User: The target is citrate lyase gamma chain: MKPKHKAQAGTFESSDIMVLIEPINDGEENSIELSSNVDKHFSQQIKNAINQVLEAYDISGVHLIAKDKGALTPTIKARVETAVKRSLDMQKGTLQ

The starting antibody Fv, numbered sequentially along each chain, is: VH: QVQLQESGPGLVKPSQTLSLTCSFSGFSYSISKMDVGWIRQPSGKGLEWLAYIYSSGSTDYNPSLKSRLTISKDTSKNQVSLKITSVTAADTAVYFCARSKRKYFDYWGQGTLVTVSS VL: DIQMTQSTSSLSASVGDRVTITCRASQRIDYYVAWYQQKPGKAVKLLIYYMFLLQSGVPSRFSGSGSGTDYTLTISSLQQEDFATYFCQQMGTIHLTFGQGTKLEIK

Backbone model:
């Protein structure tokens, strides 16, 4: 599946992660761009959590931008899932 | 290692067409996979975006200048060109080319000065 | 067109200072902001994109933030090499626009 439009989930608050998702432009590859306060090792763990959700939804053709403020793995996955669903119009309140 | 180099005439007379070329070197992939923009800066002034060419070959122009601008790509020469018709003294500036991905410019050339003077 | 306004044209500071440069958008552009550094005789350098992402090779003392239509570039501890002109750019529409620039000078 490919995002139909840009979407976001989460906040910039402490212990949260802001997740932004966009469709890629023609000829671009999937990408995850992360800003976090943690060191390189924990940054890879955040990216792994993001990728697990993208793989679970079979998402391709995505540019994901995230700002982490110390979110735990369950929070990261929940925000990514919400952003993915919003980008596909699969959220509660979407009747189409 | 990665280089963008602008090339232009230096001096152009009013009412003529200004032609600029941006040459790319040291990149791991072709300009056919890049977005490229042109930006200018009059002496002591801010930056003004002129034109954008997508990897697809689609183009966007600054609407205040659109009728005078043409941006193009030559993938065989690894070059991007800009033409500005009917130049006046107001077109005197340093002209930059820059690589873009999503409307931000991550590599810039050094710029080339173009003076419009009779 | 979206106007980007840097109300401060020049700012003086000393090495070691915390410096904040501001930029205001004429309408909401969310996180679609980039920041650039320009020094005489050098290529323009991207610092920040998507409001808060740090470009590769840019020191971690640089950061970006925003609220509403107000955007800031922060240098946490000014270094000698940071004296330059700084421009914001909106990247949220197809008609790209820059702020006028803020020159950061030695106090």
């Amino acid at each position: 599946m490919k995002p139909k439009h840009k979407a976001q989930a989460g906040t910039f608050e402490s212990s949260d992660i802001m997740v932004l998702i966009e469709p890629i432009n023609d000829g671009e590859e999937n990408s995850i761009e992360l800003s976090s306060n943690v060191d390189k090792h924990f940054s890879q763990q955040i990216k792994n959590a993001i990728n697990q959700v993208l793989e679970a939804y079979d998402i391709s053709g995505v540019h994901l931008i995230a700002k982490d403020k110390g979110a735990l793995t369950p929070t990261i996955k929940a925000r990514v899932e919400t952003a993915v669903k919003r980008s596909l119009d699969m959220q509660k309140g979407t009747l189409q | 290692q990665v280089q963008l180099q602008e090339s232009g005439p230096g001096l152009v007379k009013p009412s003529q067409t200004l032609s600029l070329t941006c040459s790319f070197s040291g990149f791991s992939y072709s300009i056919s996979k890049m977005d490229v923009g042109w930006i200018r800066q009059p002496s002591g002034k801010g930056l003004e975006w002129l034109a954008y060419i997508y990897s697809s070959g689609s183009t966007d122009y600054n609407p205040s200048l659109k009728s005078r601008l043409t941006i193009s790509k030559d993938t065989s020469k690894n070059q991007v060109s800009l033409k500005i018709t009917s130049v006046t003294a107001a077109d005197t500036a340093v002209y930059f080319c820059a690589r873009s991905k999503r409307k931000y410019f991550d590599y810039w050339g050094q710029g080339t000065l173009v003076t419009v003077s009779s | 067109d979206i106007q980007m306004t840097q109300s401060t044209s020049s700012l003086s500071a000393s090495v070691g200072d915390r410096v904040t440069i501001t930029c205001r958008a004429s309408q909401r552009i969310d996180y679609y902001v980039a920041w650039y550094q320009q020094k005489p005789g050098k290529a323009v350098k991207l610092l920040i994109y998507y409001m808060f992402l740090l470009q590769s090779g840019v020191p971690s003392r640089f950061s970006g933030s925003g609220s509403g239509t107000d955007y800031t570039l922060t240098i946490s501890s000014l270094q000698q090499e940071d004296f330059a002109t700084y421009f914001c750019q909106q990247m949220g529409t197809i008609h790209l626009t820059f702020g006028q620039g803020t020159k950061l000078e030695i106090k």

Expert: The structures and binding effects that follow, however plausible, are computed rather than measured.

User: What's the likely effect of H:Arg102 to Asn together with L:Tyr31 to Arg?

Expert: A large predicted loss in binding, so the starting design remains the incumbent. H:Arg102, in CDR-H3, forms a salt bridge with target Glu28 and both hydrogen-bonds to and rests against target His63. L:Tyr31, in CDR-L1, lies against target Leu20. The variant cannot be placed reliably on the target, and neither mutation can be blamed separately.

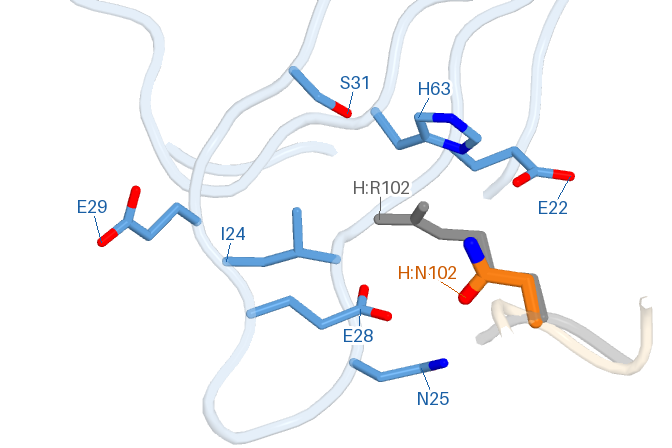
H:Arg102 to Asn, overlaid on the earlier pose, with the old side chain gray, the new one orange, and target residues including Glu28 and His63 blue. Here and below, any dashes link polar atoms that lie close in one sampled model; the text goes by what most predictions agree on, which may be fewer bonds.

User: How does H:Ser55 to Arg change binding?

Expert: It boosts predicted binding, and this variant becomes the incumbent. The CDR-H2 serine only grazes target Asp26, whereas arginine reaches along the target's loop to lie against Gly27 and Glu28. That added contact may explain the gain, even though H:Asp35 now sits near the like charge of target Glu28.

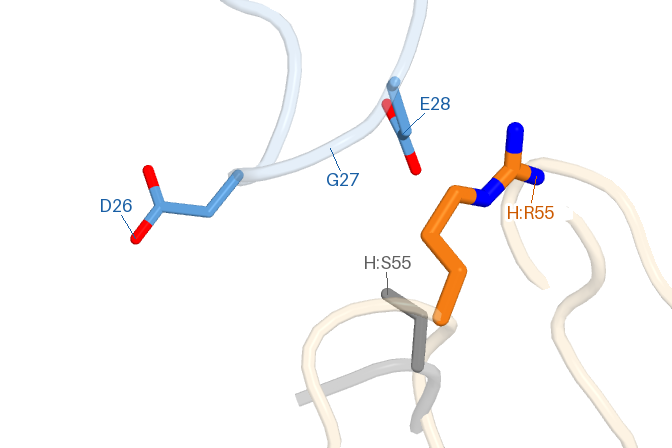
H:Ser55 to Arg, with target Asp26, Gly27 and Glu28.

User: Does the L:Tyr32 to Lys variant retain less affinity than the incumbent?

Expert: Yes, it is predicted to retain less. This CDR-L1 tyrosine leans on target Lys6 and hydrogen-bonds to target Glu22. Lysine makes a salt bridge with that glutamate but gives up the Lys6 contact. Nearby, L:Tyr31 gains a hydrogen bond to target Glu22, while L:Tyr50 stops packing against it. A charge pair seems a poor substitute for a ring that both packs and hydrogen-bonds.

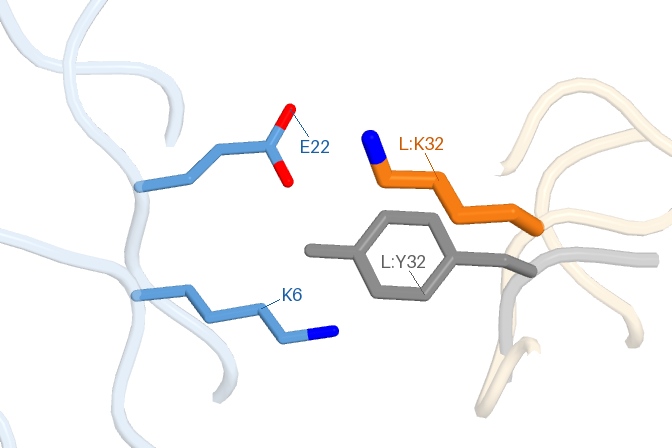
L:Tyr32 to Lys, with target Lys6 and Glu22.

User: Should I prioritize L:Leu53 to Gly?

Expert: No, predicted binding falls sharply. This CDR-L2 leucine sits against Glu33 and Ile65 on the target's strands, and with glycine no dependable pose emerges. Removing the side chain probably leaves a gap and may also loosen the loop.

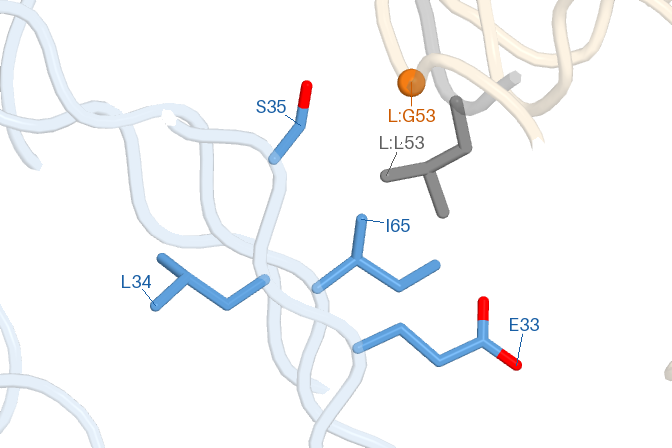
L:Leu53 to Gly, with target Glu33, Ser35 and Ile65.

User: Compared with the incumbent, does L:Tyr31 to Glu improve binding?

Expert: No, modelled binding declines steeply. The tyrosine covers target Leu20, but the variant's placement is too uncertain to assign new contacts. A carboxylate would plausibly be ill suited to that hydrophobic spot, especially with target Glu22 nearby.

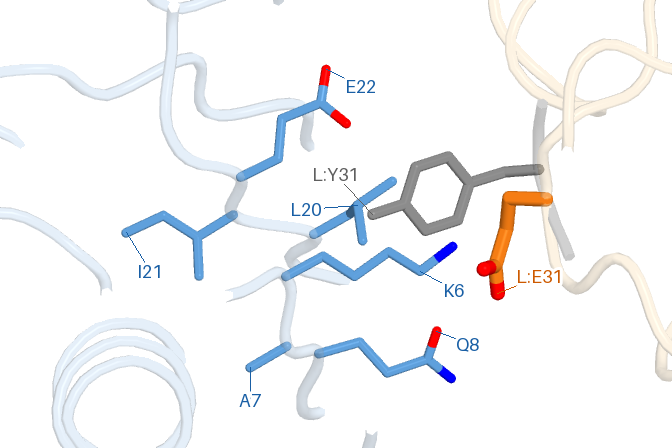
L:Tyr31 to Glu, with target Gln8, Leu20 and Glu22.

User: Does the H:Arg55 to Lys variant show enhanced affinity?

Expert: No, predicted affinity is greatly diminished, so arginine stays. Lysine trades the packing against target Gly27 and Glu28 for a salt bridge with the latter, and H:Asp35 is no longer close to that glutamate. These contacts do not explain so large a loss.

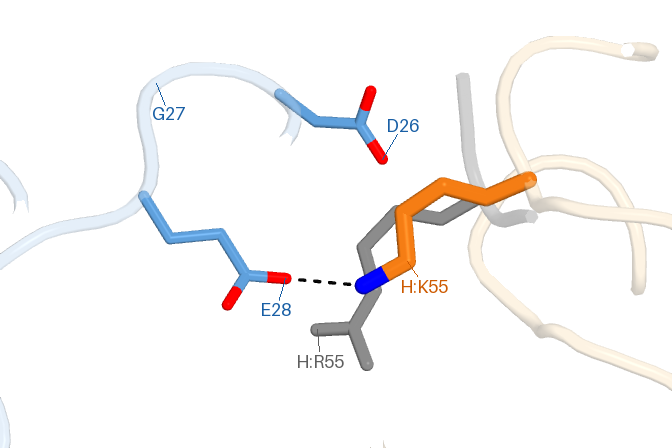
H:Arg55 to Lys, with target Asp26, Gly27 and Glu28.

User: What's the likely effect of H:Ser56 to Asn plus L:Met51 to Asn?

Expert: A predicted gain in binding, and both mutations join the incumbent. H:Asn56, in CDR-H2, only brushes target Asp26, as serine does. In CDR-L2, L:Asn51 loses methionine's contact with target Phe12 and makes no lasting replacement. Meanwhile L:Tyr31 spreads onto target Gln8, Phe12 and Met18, and L:Phe52 leaves target Ala66. The benefit may come indirectly from better seating of L:Tyr31, but neither mutation can be credited alone.

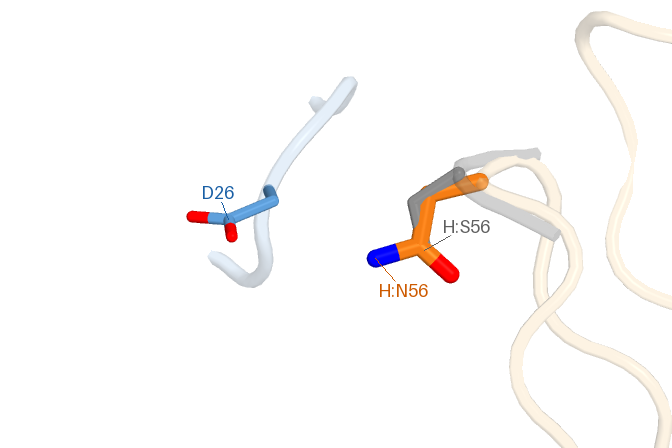
H:Ser56 to Asn, with target Asp26.

User: Briefly, how does L:Leu96 to Ile change binding?

Expert: It leaves predicted binding about as is, and the incumbent keeps leucine. Neither side chain at this CDR-L3 position touches the target consistently.

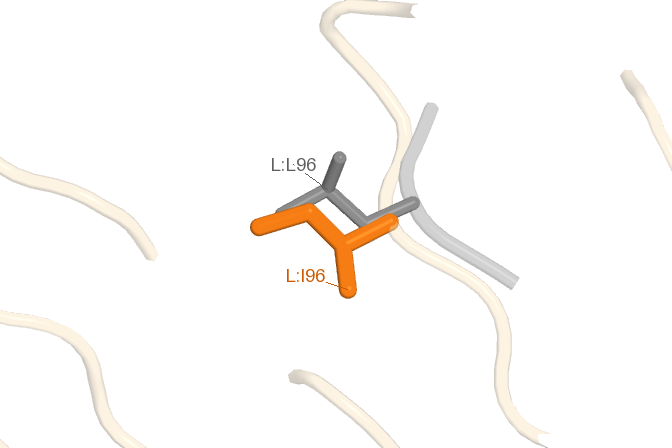
L:Leu96 to Ile, with no target residue close enough to draw.

User: Does the L:Gly92 to Trp variant retain less affinity than the incumbent?

Expert: No, it is predicted to hold more and becomes the incumbent. This CDR-L3 position keeps its backbone hydrogen bond to target Lys6, and the new indole also packs against that lysine. A broad ring suits the hydrocarbon stretch of a lysine side chain, which may outweigh two lost contacts: L:Tyr31 with target Gln8, and L:Leu53 with target Ser35.

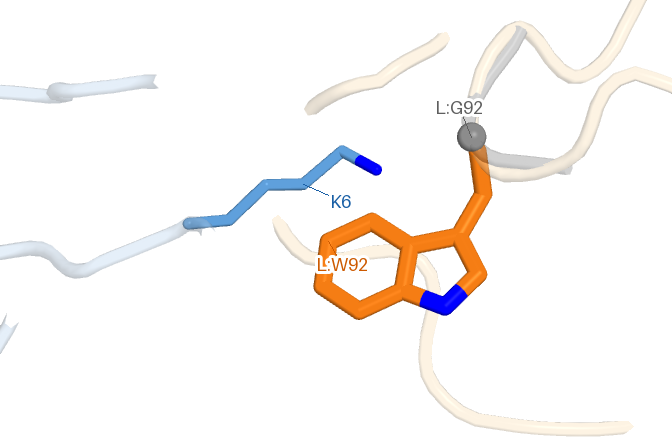
L:Gly92 to Trp, with target Lys6.

User: Should I prioritize L:Val33 to Ile?

Expert: There is no particular reason to, as computed binding is essentially unchanged. Neither residue at this CDR-L1 position engages the target steadily, and valine stays.

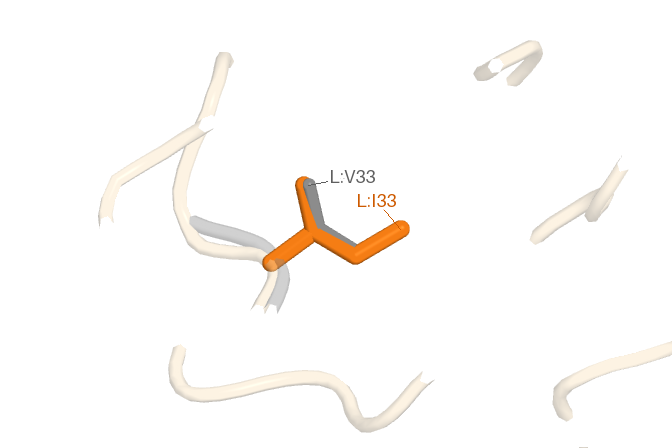
L:Val33 to Ile, with no target residue within drawing range.

User: Against the incumbent, does L:Gln55 to Arg improve binding?

Expert: No, predicted binding is on a par, so glutamine remains. Neither side chain makes a persistent target contact from this part of CDR-L2, so the added charge apparently finds no partner.

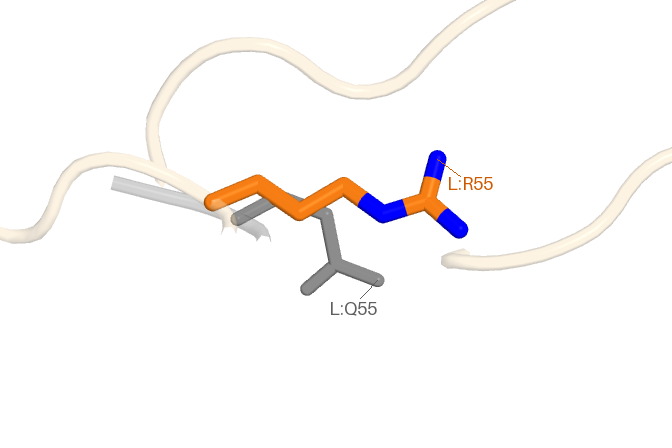
L:Gln55 to Arg, with no target residue near enough to show.

User: Does reverting H:Arg55 to Ser enhance affinity?

Expert: No, predicted affinity is comparable, and the incumbent keeps arginine. By now the arginine both lies against target Gly27 and Glu28 and forms a salt bridge with the latter, which serine merely skims. Reverting also removes the close approach of H:Asp35 to target Glu28 and lets L:Tyr50 pack against target Glu22, which may compensate. Arginine's earlier advantage appears to depend on the rest of the design.

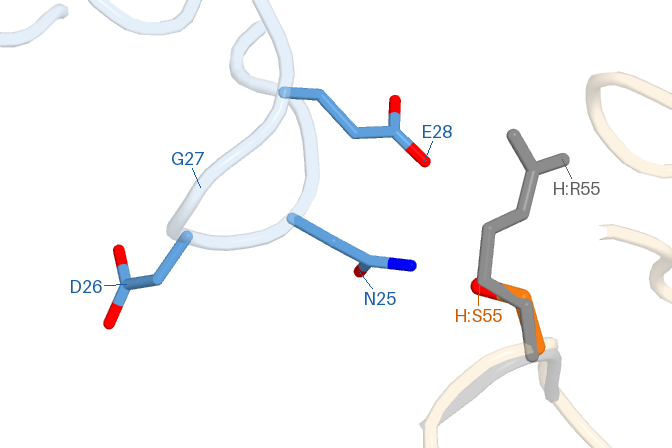
H:Arg55 to Ser, with target Asn25 through Glu28.

User: What's the likely effect of L:Tyr49 to His with L:Phe52 to Val?

Expert: A predicted loss in binding, so neither is kept. In the framework, L:His49 preserves tyrosine's hydrogen bond to target Glu33 but not its packing. In CDR-L2, L:Val52 still touches target Phe12 and Lys67 but lacks phenylalanine's reach to target Leu20 and Ile65. Although L:Leu53 regains target Ser35, thinner coverage of the strands is the likely cause. Each mutation's share is unknown.

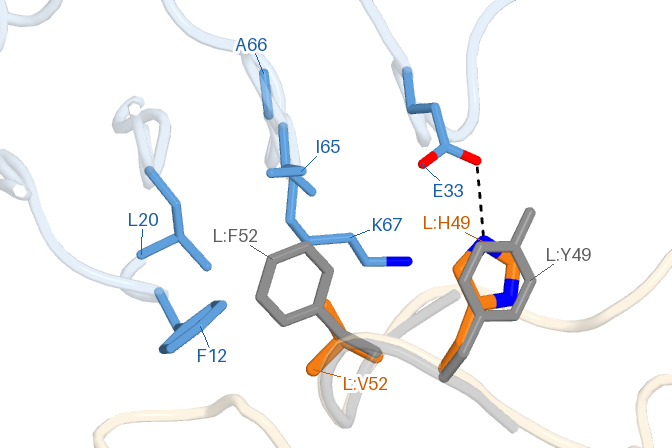
L:Tyr49 to His and L:Phe52 to Val, with target Phe12, Leu20, Glu33, Ile65 and Lys67.

User: How does L:Tyr50 to Ile change binding?

Expert: It erodes predicted binding, so tyrosine stays. Both residues at this CDR-L2 position rest on target Ile65, but only tyrosine hydrogen-bonds to target Glu22. The site seems to need a polar tip as well as hydrophobic bulk.

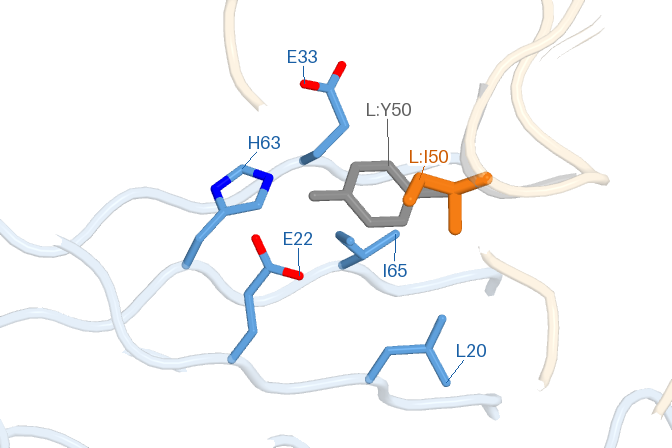
L:Tyr50 to Ile, with target Glu22, His63 and Ile65.

User: Does combining H:Arg55 to Thr with H:Arg102 to His leave less affinity?

Expert: No, the variant is expected to retain about the same, and the incumbent stands. Both salt bridges to target Glu28 disappear. H:Thr55 exchanges arginine's packing for backbone and side-chain hydrogen bonds to target Asp26. H:His102 loses a hydrogen bond to the backbone of target Glu29, but stays against target His63 and hydrogen-bonds to it. The like-charge neighbor of H:Asp35 switches from target Glu28 to Asp26. The new hydrogen bonds may offset the lost charge pairs.

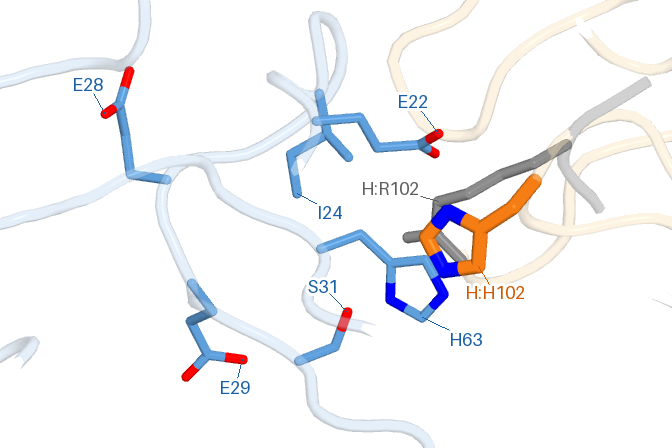
H:Arg102 to His, with target Glu28, Glu29 and His63.

User: Should I prioritize L:Trp92 to Tyr?

Expert: Not particularly, since predicted binding hardly changes, and tryptophan stays. Tyrosine reproduces both the backbone hydrogen bond and the packing with target Lys6, while L:Leu53 picks up target Ser35. Either aromatic ring seems sufficient.

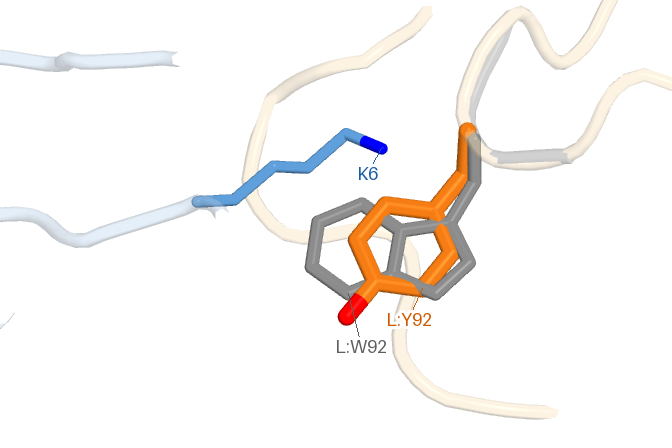
L:Trp92 to Tyr, with target Lys6.

User: Does the L:Tyr31 to Phe variant bind better than the incumbent?

Expert: No, modelled binding is on a par, and tyrosine remains. Both rings cover target Phe12, Met18 and Leu20, and here too L:Leu53 gains target Ser35. Taken with the glutamate variant, this suggests that the ring matters on this hydrophobic patch and the hydroxyl is dispensable.

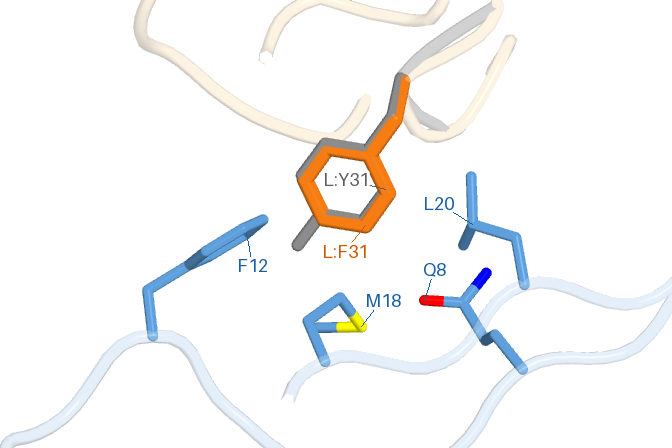
L:Tyr31 to Phe, with target Phe12, Met18 and Leu20.

User: Does H:Asp35 to Ile with L:Asp30 to Arg show enhanced affinity?

Expert: No, predicted affinity is much diminished. In CDR-H1, H:Ile35 removes the like charge near target Glu28 but makes no stable target contact. In CDR-L1, L:Arg30 rests against target Gln8 instead of hydrogen-bonding to it. Elsewhere, H:Arg55 loses its packing against target Glu28, and L:Tyr50 replaces L:Tyr32 in packing against target Glu22. These disruptions may outweigh any relief from repulsion, though the two mutations' effects cannot be separated.

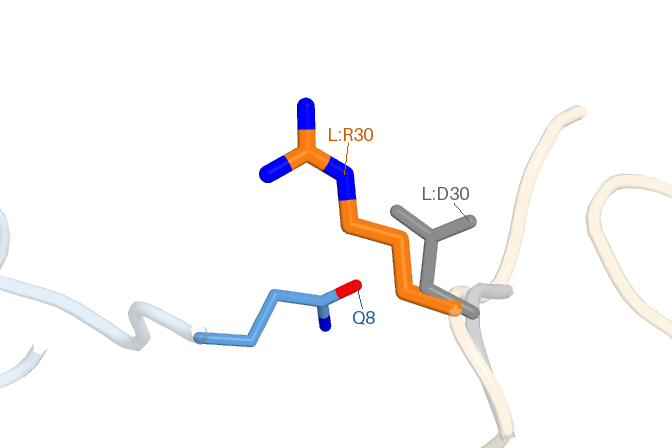
L:Asp30 to Arg, with target Gln8.

User: Which design is best overall?

Expert: The incumbent carrying H:Ser55 to Arg, H:Ser56 to Asn, L:Met51 to Asn and L:Gly92 to Trp. It has a confidently modelled interface and is predicted to bind far better than the start: VH: QVQLQESGPGLVKPSQTLSLTCSFSGFSYSISKMDVGWIRQPSGKGLEWLAYIYRNGSTDYNPSLKSRLTISKDTSKNQVSLKITSVTAADTAVYFCARSKRKYFDYWGQGTLVTVSS VL: DIQMTQSTSSLSASVGDRVTITCRASQRIDYYVAWYQQKPGKAVKLLIYYNFLLQSGVPSRFSGSGSGTDYTLTISSLQQEDFATYFCQQMWTIHLTFGQGTKLEIK

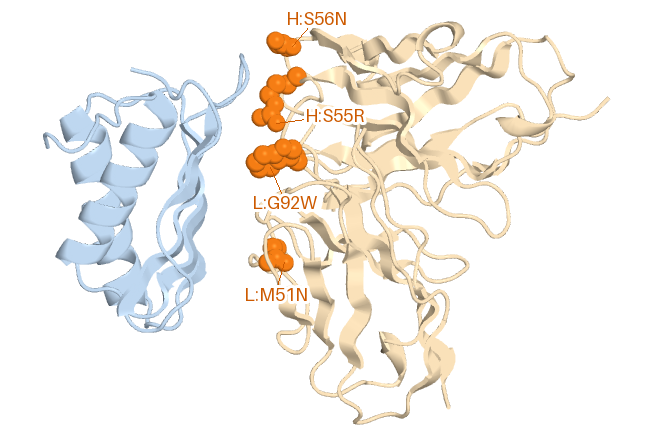
The final complex, with the target pale blue, the binder pale orange, and side chains that differ from the start as orange spheres.

User: What does this target want from a binder?

Expert: The predictions favor broad, largely aromatic coverage by the light chain. That means Tyr or Phe at L:31 over target Phe12, Met18 and Leu20, Trp or Tyr at L:92 against target Lys6, and L:Leu53 against target Glu33 and Ile65. They also favor L:Tyr32 and L:Tyr50, which combine packing with hydrogen bonds to target Glu22, and keeping L:Tyr49 and L:Phe52, judged only as a pair.

The heavy chain has more latitude at the target's acidic loop. Arginines at H:55 and H:102 fare about as well as the hydrogen-bonding pair H:Thr55 and H:His102, and H:Ser55 is tolerated in the final design.

The predictions argue against stripping the side chain from L:53, putting Glu at L:31 or Ile at L:50, and combining H:Ile35 with L:Arg30. They also discourage trading packing for a salt bridge: lysine forms one at either L:32 or H:55, yet predicted binding falls.